Side-chain choices for a nanobody against a Chloroflexota YlxR family protein

The chemical problem at this site is how to grip a helical surface made largely of alanine. The target, a YlxR family protein from Chloroflexota, offers small methyl groups and two prolines alongside a tryptophan and a few polar or charged side chains. A binder has to cover the nonpolar surface while giving partners to any polar groups it shields from water.

Target sequence: MSGKRRKHVPLRSCIVCQEKQPKRELIRVVCTPEGAIEIDPKGKRPGRGAYVCRDPRCWEAGLEPRKLARALKCPVTPGQVASIQAQIAALLAGDAPAQGSPVVAGATDLGE

Starting nanobody (VHH): EVQLVESGGGLVQAGGSLRLSCVASGIGFNSPYMAWYRQPPGNERDWVATIGRLRIKYADSVKGRFTVSRDNAKNTLYLQMNSLEPEDTATYYCWDAIRNIWGQGTLVTVSS

In silico complex, binder last:
Amino acid sequence: MSGKRRKHVPLRSCIVCQEKQPKRELIRVVCTPEGAIEIDPKGKRPGRGAYVCRDPRCWEAGLEPRKLARALKCPVTPGQVASIQAQIAALLAGDAPAQGSPVVAGATDLGE
Amino acid sequence: EVQLVESGGGLVQAGGSLRLSCVASGIGFNSPYMAWYRQPPGNERDWVATIGRLRIKYADSVKGRFTVSRDNAKNTLYLQMNSLEPEDTATYYCWDAIRNIWGQGTLVTVSS
């Protein structure tokens, strides 16, 4: 009997479109114990997490405070969503200027 | 190296209007994700508006009064501010989220 050749990948659902995708295709967002909302690109931060597609239709157009608050069970402001979306945009561009902008990159983005 | 330069700030009476400009200089300016922030005197930088590939979003405090637009031929991002209130007094910053670069800011003072 031929065995089904199955690709073993961990799957997660996007909180915007509800579709399951390989975990590496998604971006994890977490609520810290202090109530900060941050992206977790490596997936190693403790806390409740939510996943969002790398497709701009999900992370840019469809990510809203209420959906994220419900998924994280944390209060989420529009400004925190804007900060998360900017971090996602920079992450996906693959040319984040962090090495070239030591003062501004970390100091000016409160709520990261 | 890309640099952002804001202009158009100044003193205006409540109820008035201003148009801010953010001109990008440098080779290959092509940011699909930019934002306006403002820093009221003695306070933290607050999110104002974001323009992405798919969506323009505004903070609740400015919806209906502020409009973001861009002119790609001039490498310029605009913030049209109408019905200004004293609470809009701040230094306004343009931000390229992809490169994580900020302009120097332009001061807007709204008098009663």

All structures and binding effects described here are computed predictions rather than measurements. Numbering runs sequentially along each chain, without an antibody scheme.

In the starting model, binder Y33 in CDR1 lies against target W59, E60, Q85, A86 and A89. CDR2 gathers around target E60, CDR3 covers target A86, A89 and A93, and framework W47 rests on target P78, G79 and A82. Each round makes one replacement in the parent sequence, meaning the best binder so far.

1. The model suggests that N100F leaves affinity for the target far lower than before. In CDR3, N100 only grazes target V104, A105 and D109, and the phenylalanine variant cannot be placed reliably. Such faint original contacts do not explain so large a loss.

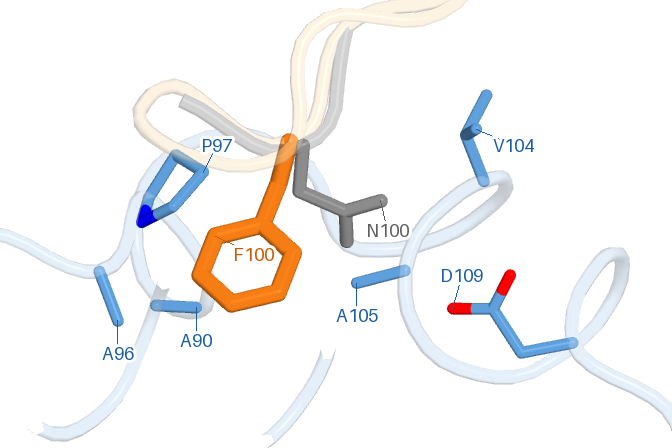
N100F overlaid on the parent pose, with the old side chain gray, the new one orange, and target residues including V104, A105 and D109 blue. In every panel, a dashed line is a polar contact in that particular model; the description keeps to bonds found in a majority of the models.

2. With R55Y on the binder, predicted affinity falls sharply relative to the parent sequence. This CDR2 arginine hydrogen-bonds through its backbone to target E60, and both touches target A61 and bonds to its backbone. No dependable complex emerges with tyrosine, perhaps because a flexible cation suits this acidic neighborhood better than a neutral ring.

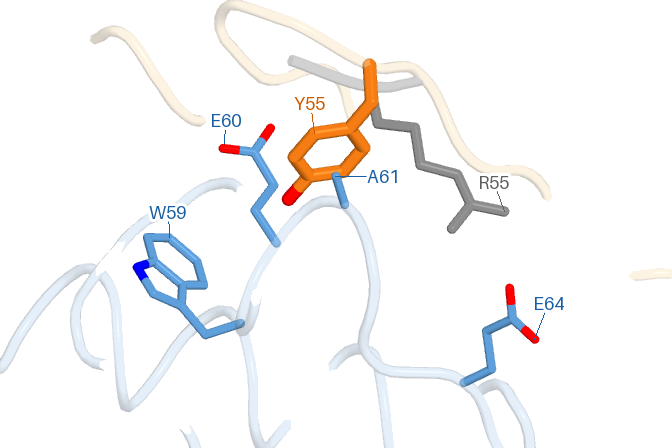
R55Y overlaid on the parent pose, near target E60, A61 and E64.

3. Following I98L, the binder is expected to bind much more weakly. I98 in CDR3 sits against target A89 and A93, whereas the leucine variant has no clear docking position. The two residues are isomers, so branching may matter here as well as hydrophobicity.

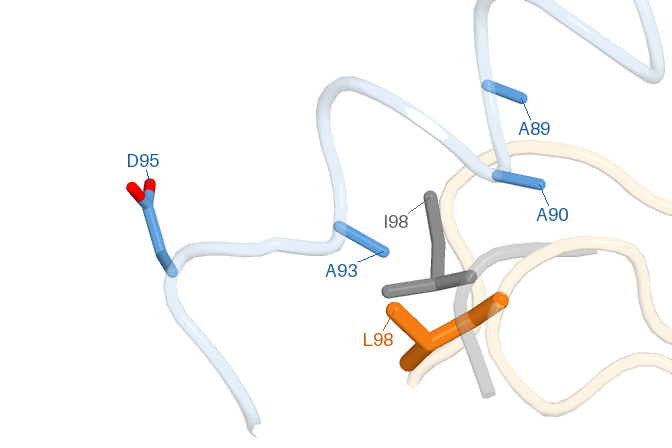
I98L beside target A89, A90 and A93.

4. The modelled complex bearing L54P is likely far looser than the parent's. L54 in CDR2 contacts target P56, R57 and E60 and makes a backbone hydrogen bond to that glutamate. The variant's placement is uncertain. Losing leucine's fit is a plausible cause, and proline also restricts the backbone and removes its NH.

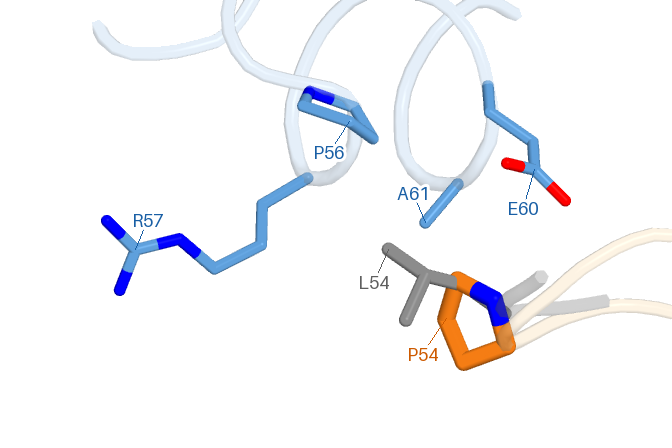
L54P overlaid on the parent pose, near target P56, R57 and E60.

5. Once G52L is introduced, the binder is predicted to hold the target much more loosely. G52 in CDR2 just brushes target E60, and leucine yields no trustworthy binding mode. The loop may need glycine's small size or backbone freedom.

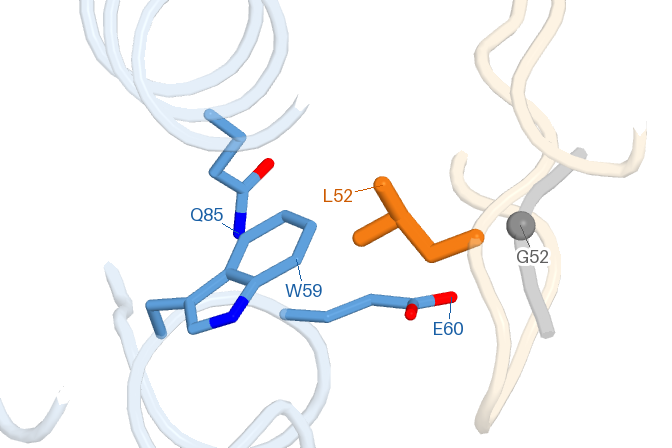
G52L overlaid on the parent pose, near target W59, E60 and Q85.

6. R55K makes essentially no difference to computed binding. Lysine reproduces arginine's hydrogen bonds to target E60 and A61 and its contact with A61, suggesting that either long cation can serve. The parent sequence keeps R55.

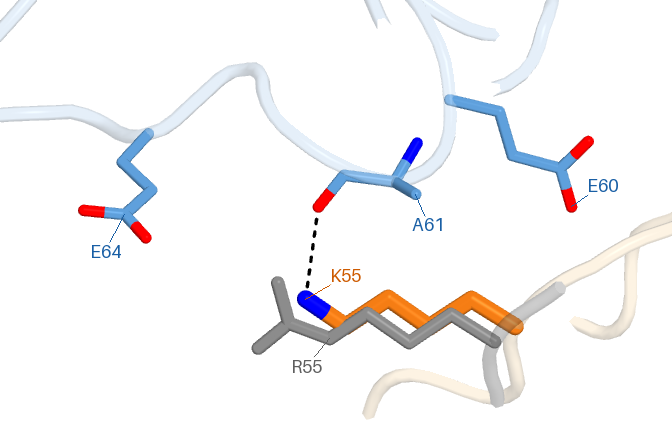
R55K beside target E60, A61 and E64.

7. The model suggests that R99Y leaves affinity much lower. R99 in CDR3 has no consistent target partner, yet the tyrosine variant cannot be docked with confidence. The contacts leave this result unexplained.

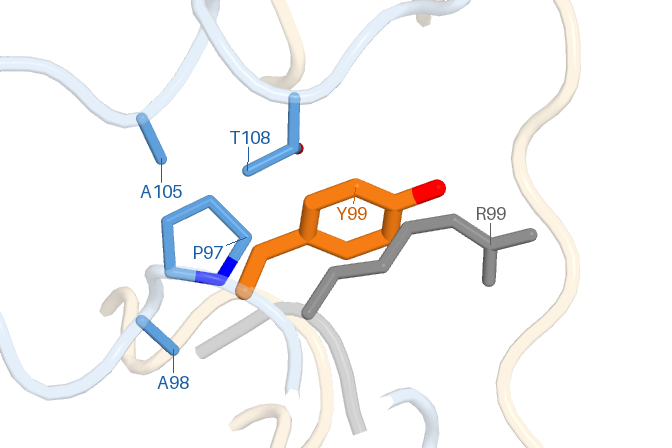
R99Y with target P97, A98, A105 and T108.

8. With K57R on the binder, predicted affinity rises relative to the parent sequence. The CDR2 lysine hydrogen-bonds to target Q85. In a shifted pose, arginine keeps that bond, lies against Q85, bonds to the backbone of target E60 and L63, and forms a salt bridge with target E64. Its broad guanidinium group probably helps by reaching several acceptors at once. K57R is carried forward.

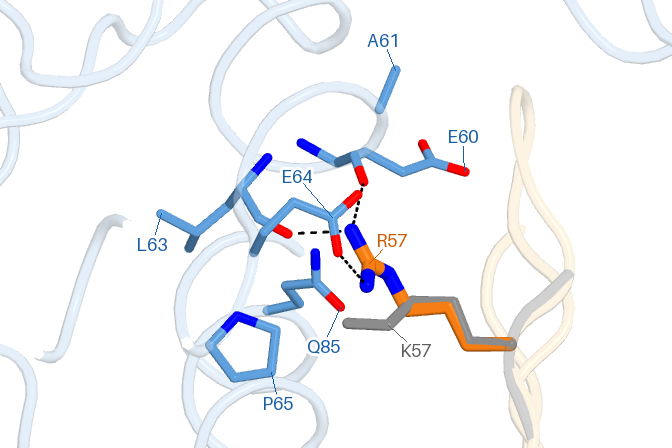
K57R with the earlier binder overlaid on the new pose, near target E60, L63, E64 and Q85.

9. Following R55G, the binder is expected to bind far more weakly. In the current parent, R55 has a salt bridge to target E64 besides its contacts with E60 and A61. Glycine gives no reliable arrangement, plausibly because it removes the charged side chain and loosens the loop.

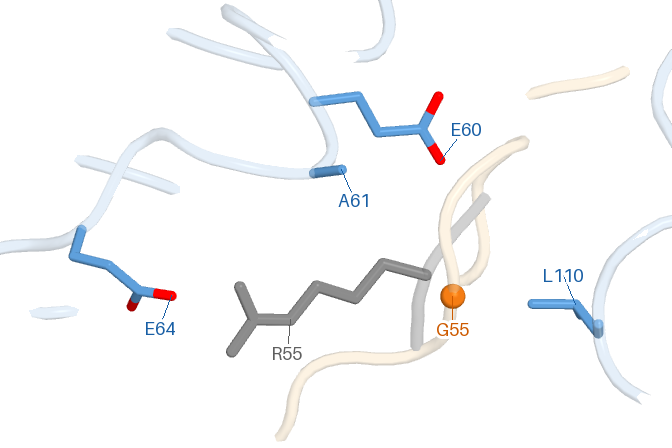
R55G overlaid on the parent pose, near target E60, A61 and E64.

10. The modelled complex bearing P32R is likely about as tight as the parent's. Neither residue at this CDR1 position engages the target steadily. The pose shifts and binder R57 loses its bond to the target E60 backbone, at no evident cost. P32 stays.

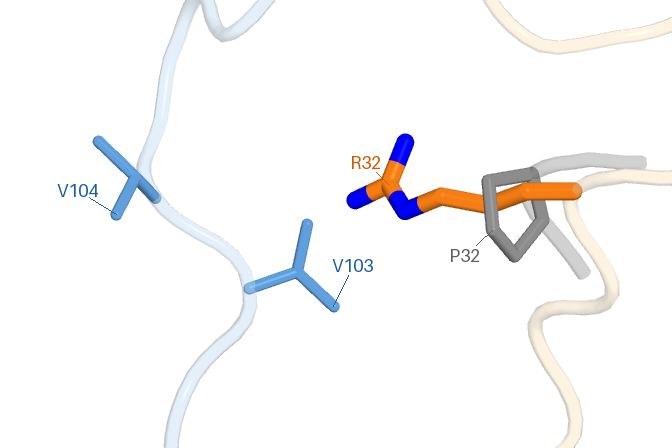
P32R with target V103 and V104.

11. Once G52R is introduced, the binder is predicted to bind much more loosely. Glycine's glancing contact with target E60 gives way to an unresolved binding mode. Arginine fares as poorly as leucine despite the nearby acid, which again points to limited room or backbone geometry.

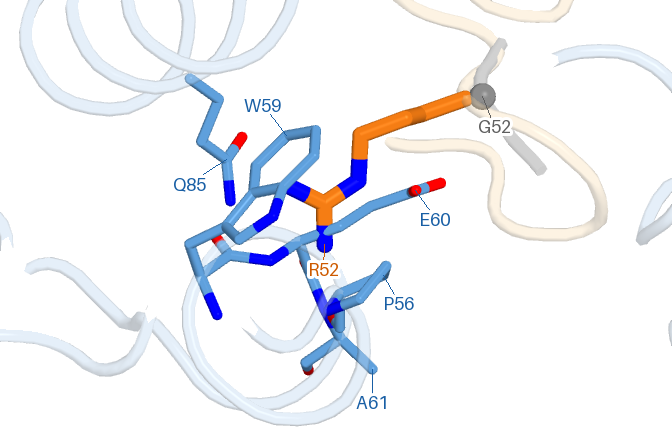
G52R overlaid on the parent pose, near target W59, E60 and Q85.

12. Y33K makes computed binding far weaker. The parent's tyrosine spans target W59, E60, Q85, A86 and A89 and hydrogen-bonds to Q85. The lysine variant finds no convincing placement, presumably because a narrow, charged chain cannot cover this patch as a ring does.

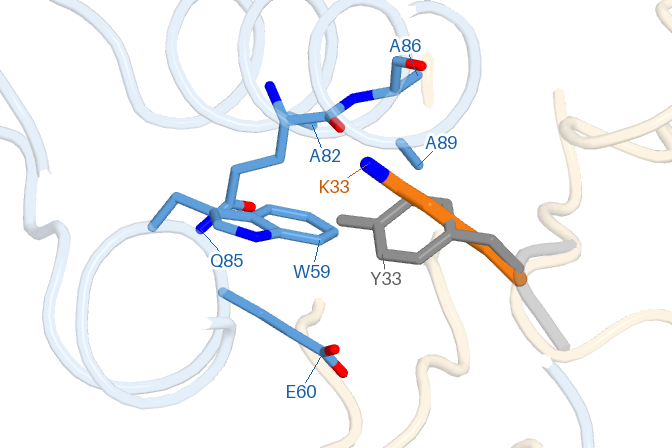
Y33K overlaid on the parent pose, near target W59, Q85, A86 and A89.

13. The model suggests that Y33F leaves affinity about where it was. The pose shifts, and phenylalanine still covers target W59, Q85, A86 and A89 while giving up the E60 contact and the Q85 hydrogen bond. The ring therefore seems to matter more than the hydroxyl. The parent sequence retains Y33.

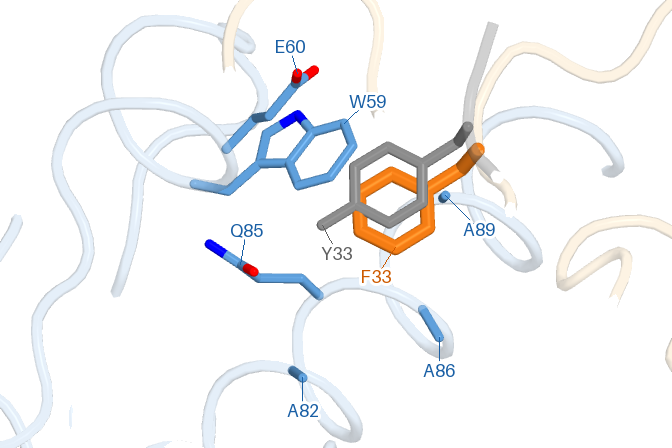
Y33F beside target W59, Q85, A86 and A89.

14. With F29V on the binder, predicted affinity roughly matches the parent's. Neither side chain at this CDR1 position has a lasting target contact. As in round 10, the pose moves and binder R57 loses its bond to the target E60 backbone. The replacement is not kept.

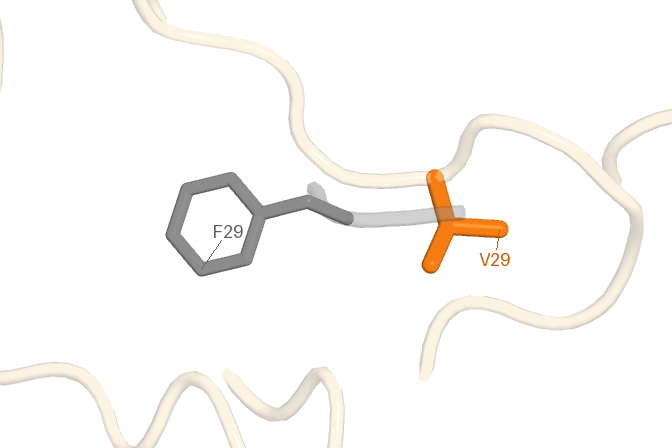
F29V with the earlier binder overlaid on the new pose and no target residue close enough to draw.

15. Following Y33N, the binder is expected to bind much more weakly. Of tyrosine's broad footprint, asparagine retains only target A89. The pose also shifts, and binder R57 lets go of the target E60 backbone. Read with the lysine and phenylalanine results, this argues for a large aromatic surface at position 33.

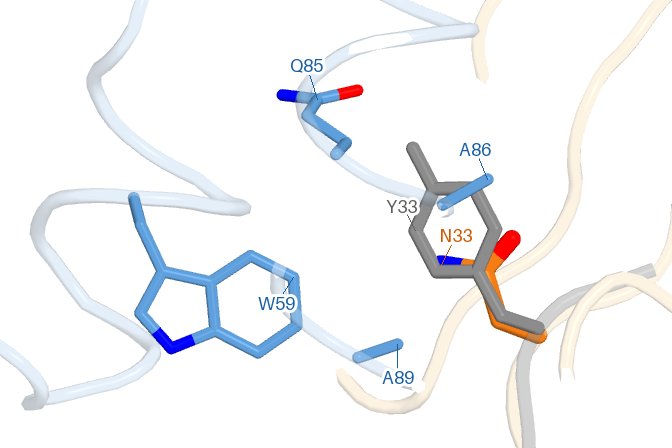
Y33N with the earlier binder overlaid on the new pose, near target W59, Q85, A86 and A89.

16. The modelled complex with R57Y in the binder is likely far looser than the parent's. Arginine links target E60, L63, E64 and Q85, while the tyrosine variant has no well-defined position on the target. A neutral phenol cannot form the salt bridge or donate as many hydrogen bonds, which may account for the drop.

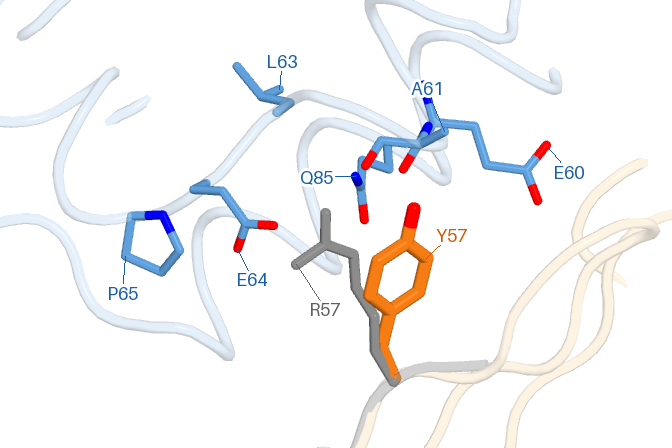
Binder R57Y overlaid on the parent pose, near target E60, L63, E64 and Q85.

17. Once R53I is introduced, the binder is predicted to bind more tightly. R53 in CDR2 engages target E60 only through a backbone hydrogen bond. Isoleucine preserves that bond and adds packing against target W59, although the pose shifts and binder L54 loses a contact with target A61. Nonpolar contact with the tryptophan is a reasonable explanation for the gain. R53I joins K57R in the parent sequence.

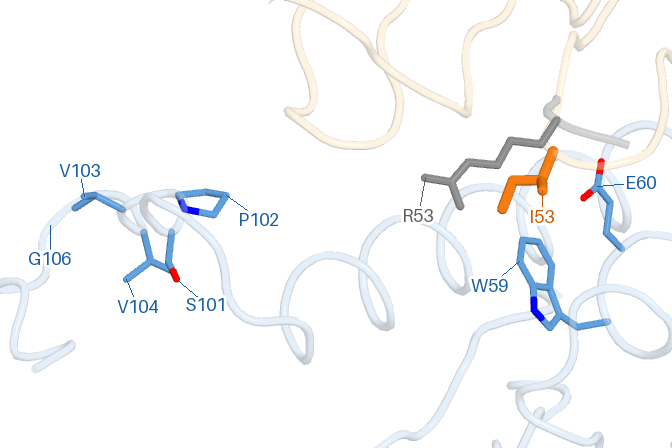
R53I with target residues including W59 and E60.

18. L54K makes computed binding much weaker. In a shifted pose, lysine keeps the backbone bond to target E60 and touches target P56 and E60, but trades target R57 for A61. As with proline, leucine's nonpolar shape seems to be missed, and a positive charge near target R57 may add a penalty. L54 stays.

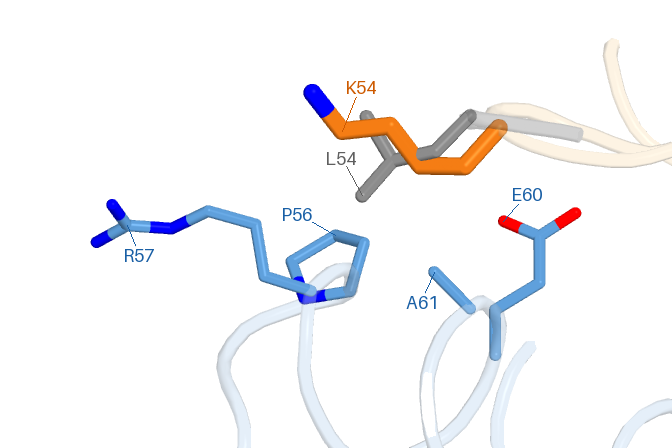
L54K beside target P56, R57, E60 and A61.

The best design overall carries R53I and K57R. It is predicted to bind far better than the starting nanobody, with moderate confidence in the modelled interface.

Final sequence: EVQLVESGGGLVQAGGSLRLSCVASGIGFNSPYMAWYRQPPGNERDWVATIGILRIRYADSVKGRFTVSRDNAKNTLYLQMNSLEPEDTATYYCWDAIRNIWGQGTLVTVSS

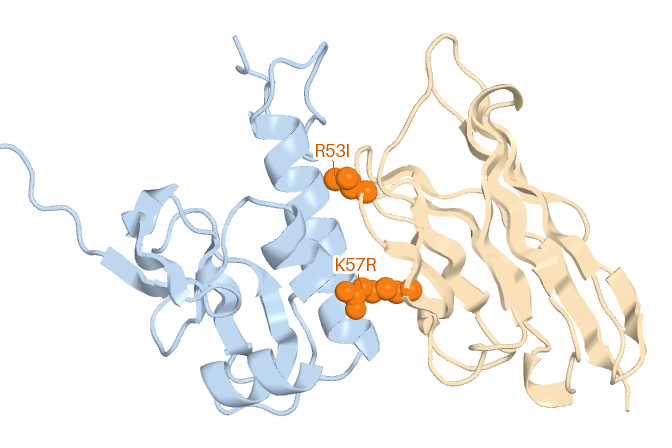
The whole final complex, with the target pale blue, the binder pale orange, and the R53I and K57R side chains as orange spheres.

For this target, the predictions favor a CDR2 whose backbone at positions 53 to 55 hydrogen-bonds to target E60. Along that binder loop they prefer glycine at 52, nonpolar isoleucine at 53 against target W59, leucine at 54 against target P56 and R57, and arginine or lysine at 55. Arginine is preferred at binder position 57, though its partners vary with the pose. In the final model it bonds only to the backbone of target E60 and A61, so the earlier salt bridge should not be treated as essential.

Across the alanine-rich surface, the models favor an aromatic ring at binder position 33, either tyrosine or phenylalanine, and isoleucine over leucine at 98. Binder W47, W95 and A97 complete the packing, but no round tests them. The predictions argue against bulk at binder position 52, proline or lysine at 54, tyrosine or glycine at 55, tyrosine at 57, and lysine or asparagine at 33. They also disfavor the aromatic replacements tried at 99 and 100, for reasons the contacts do not reveal.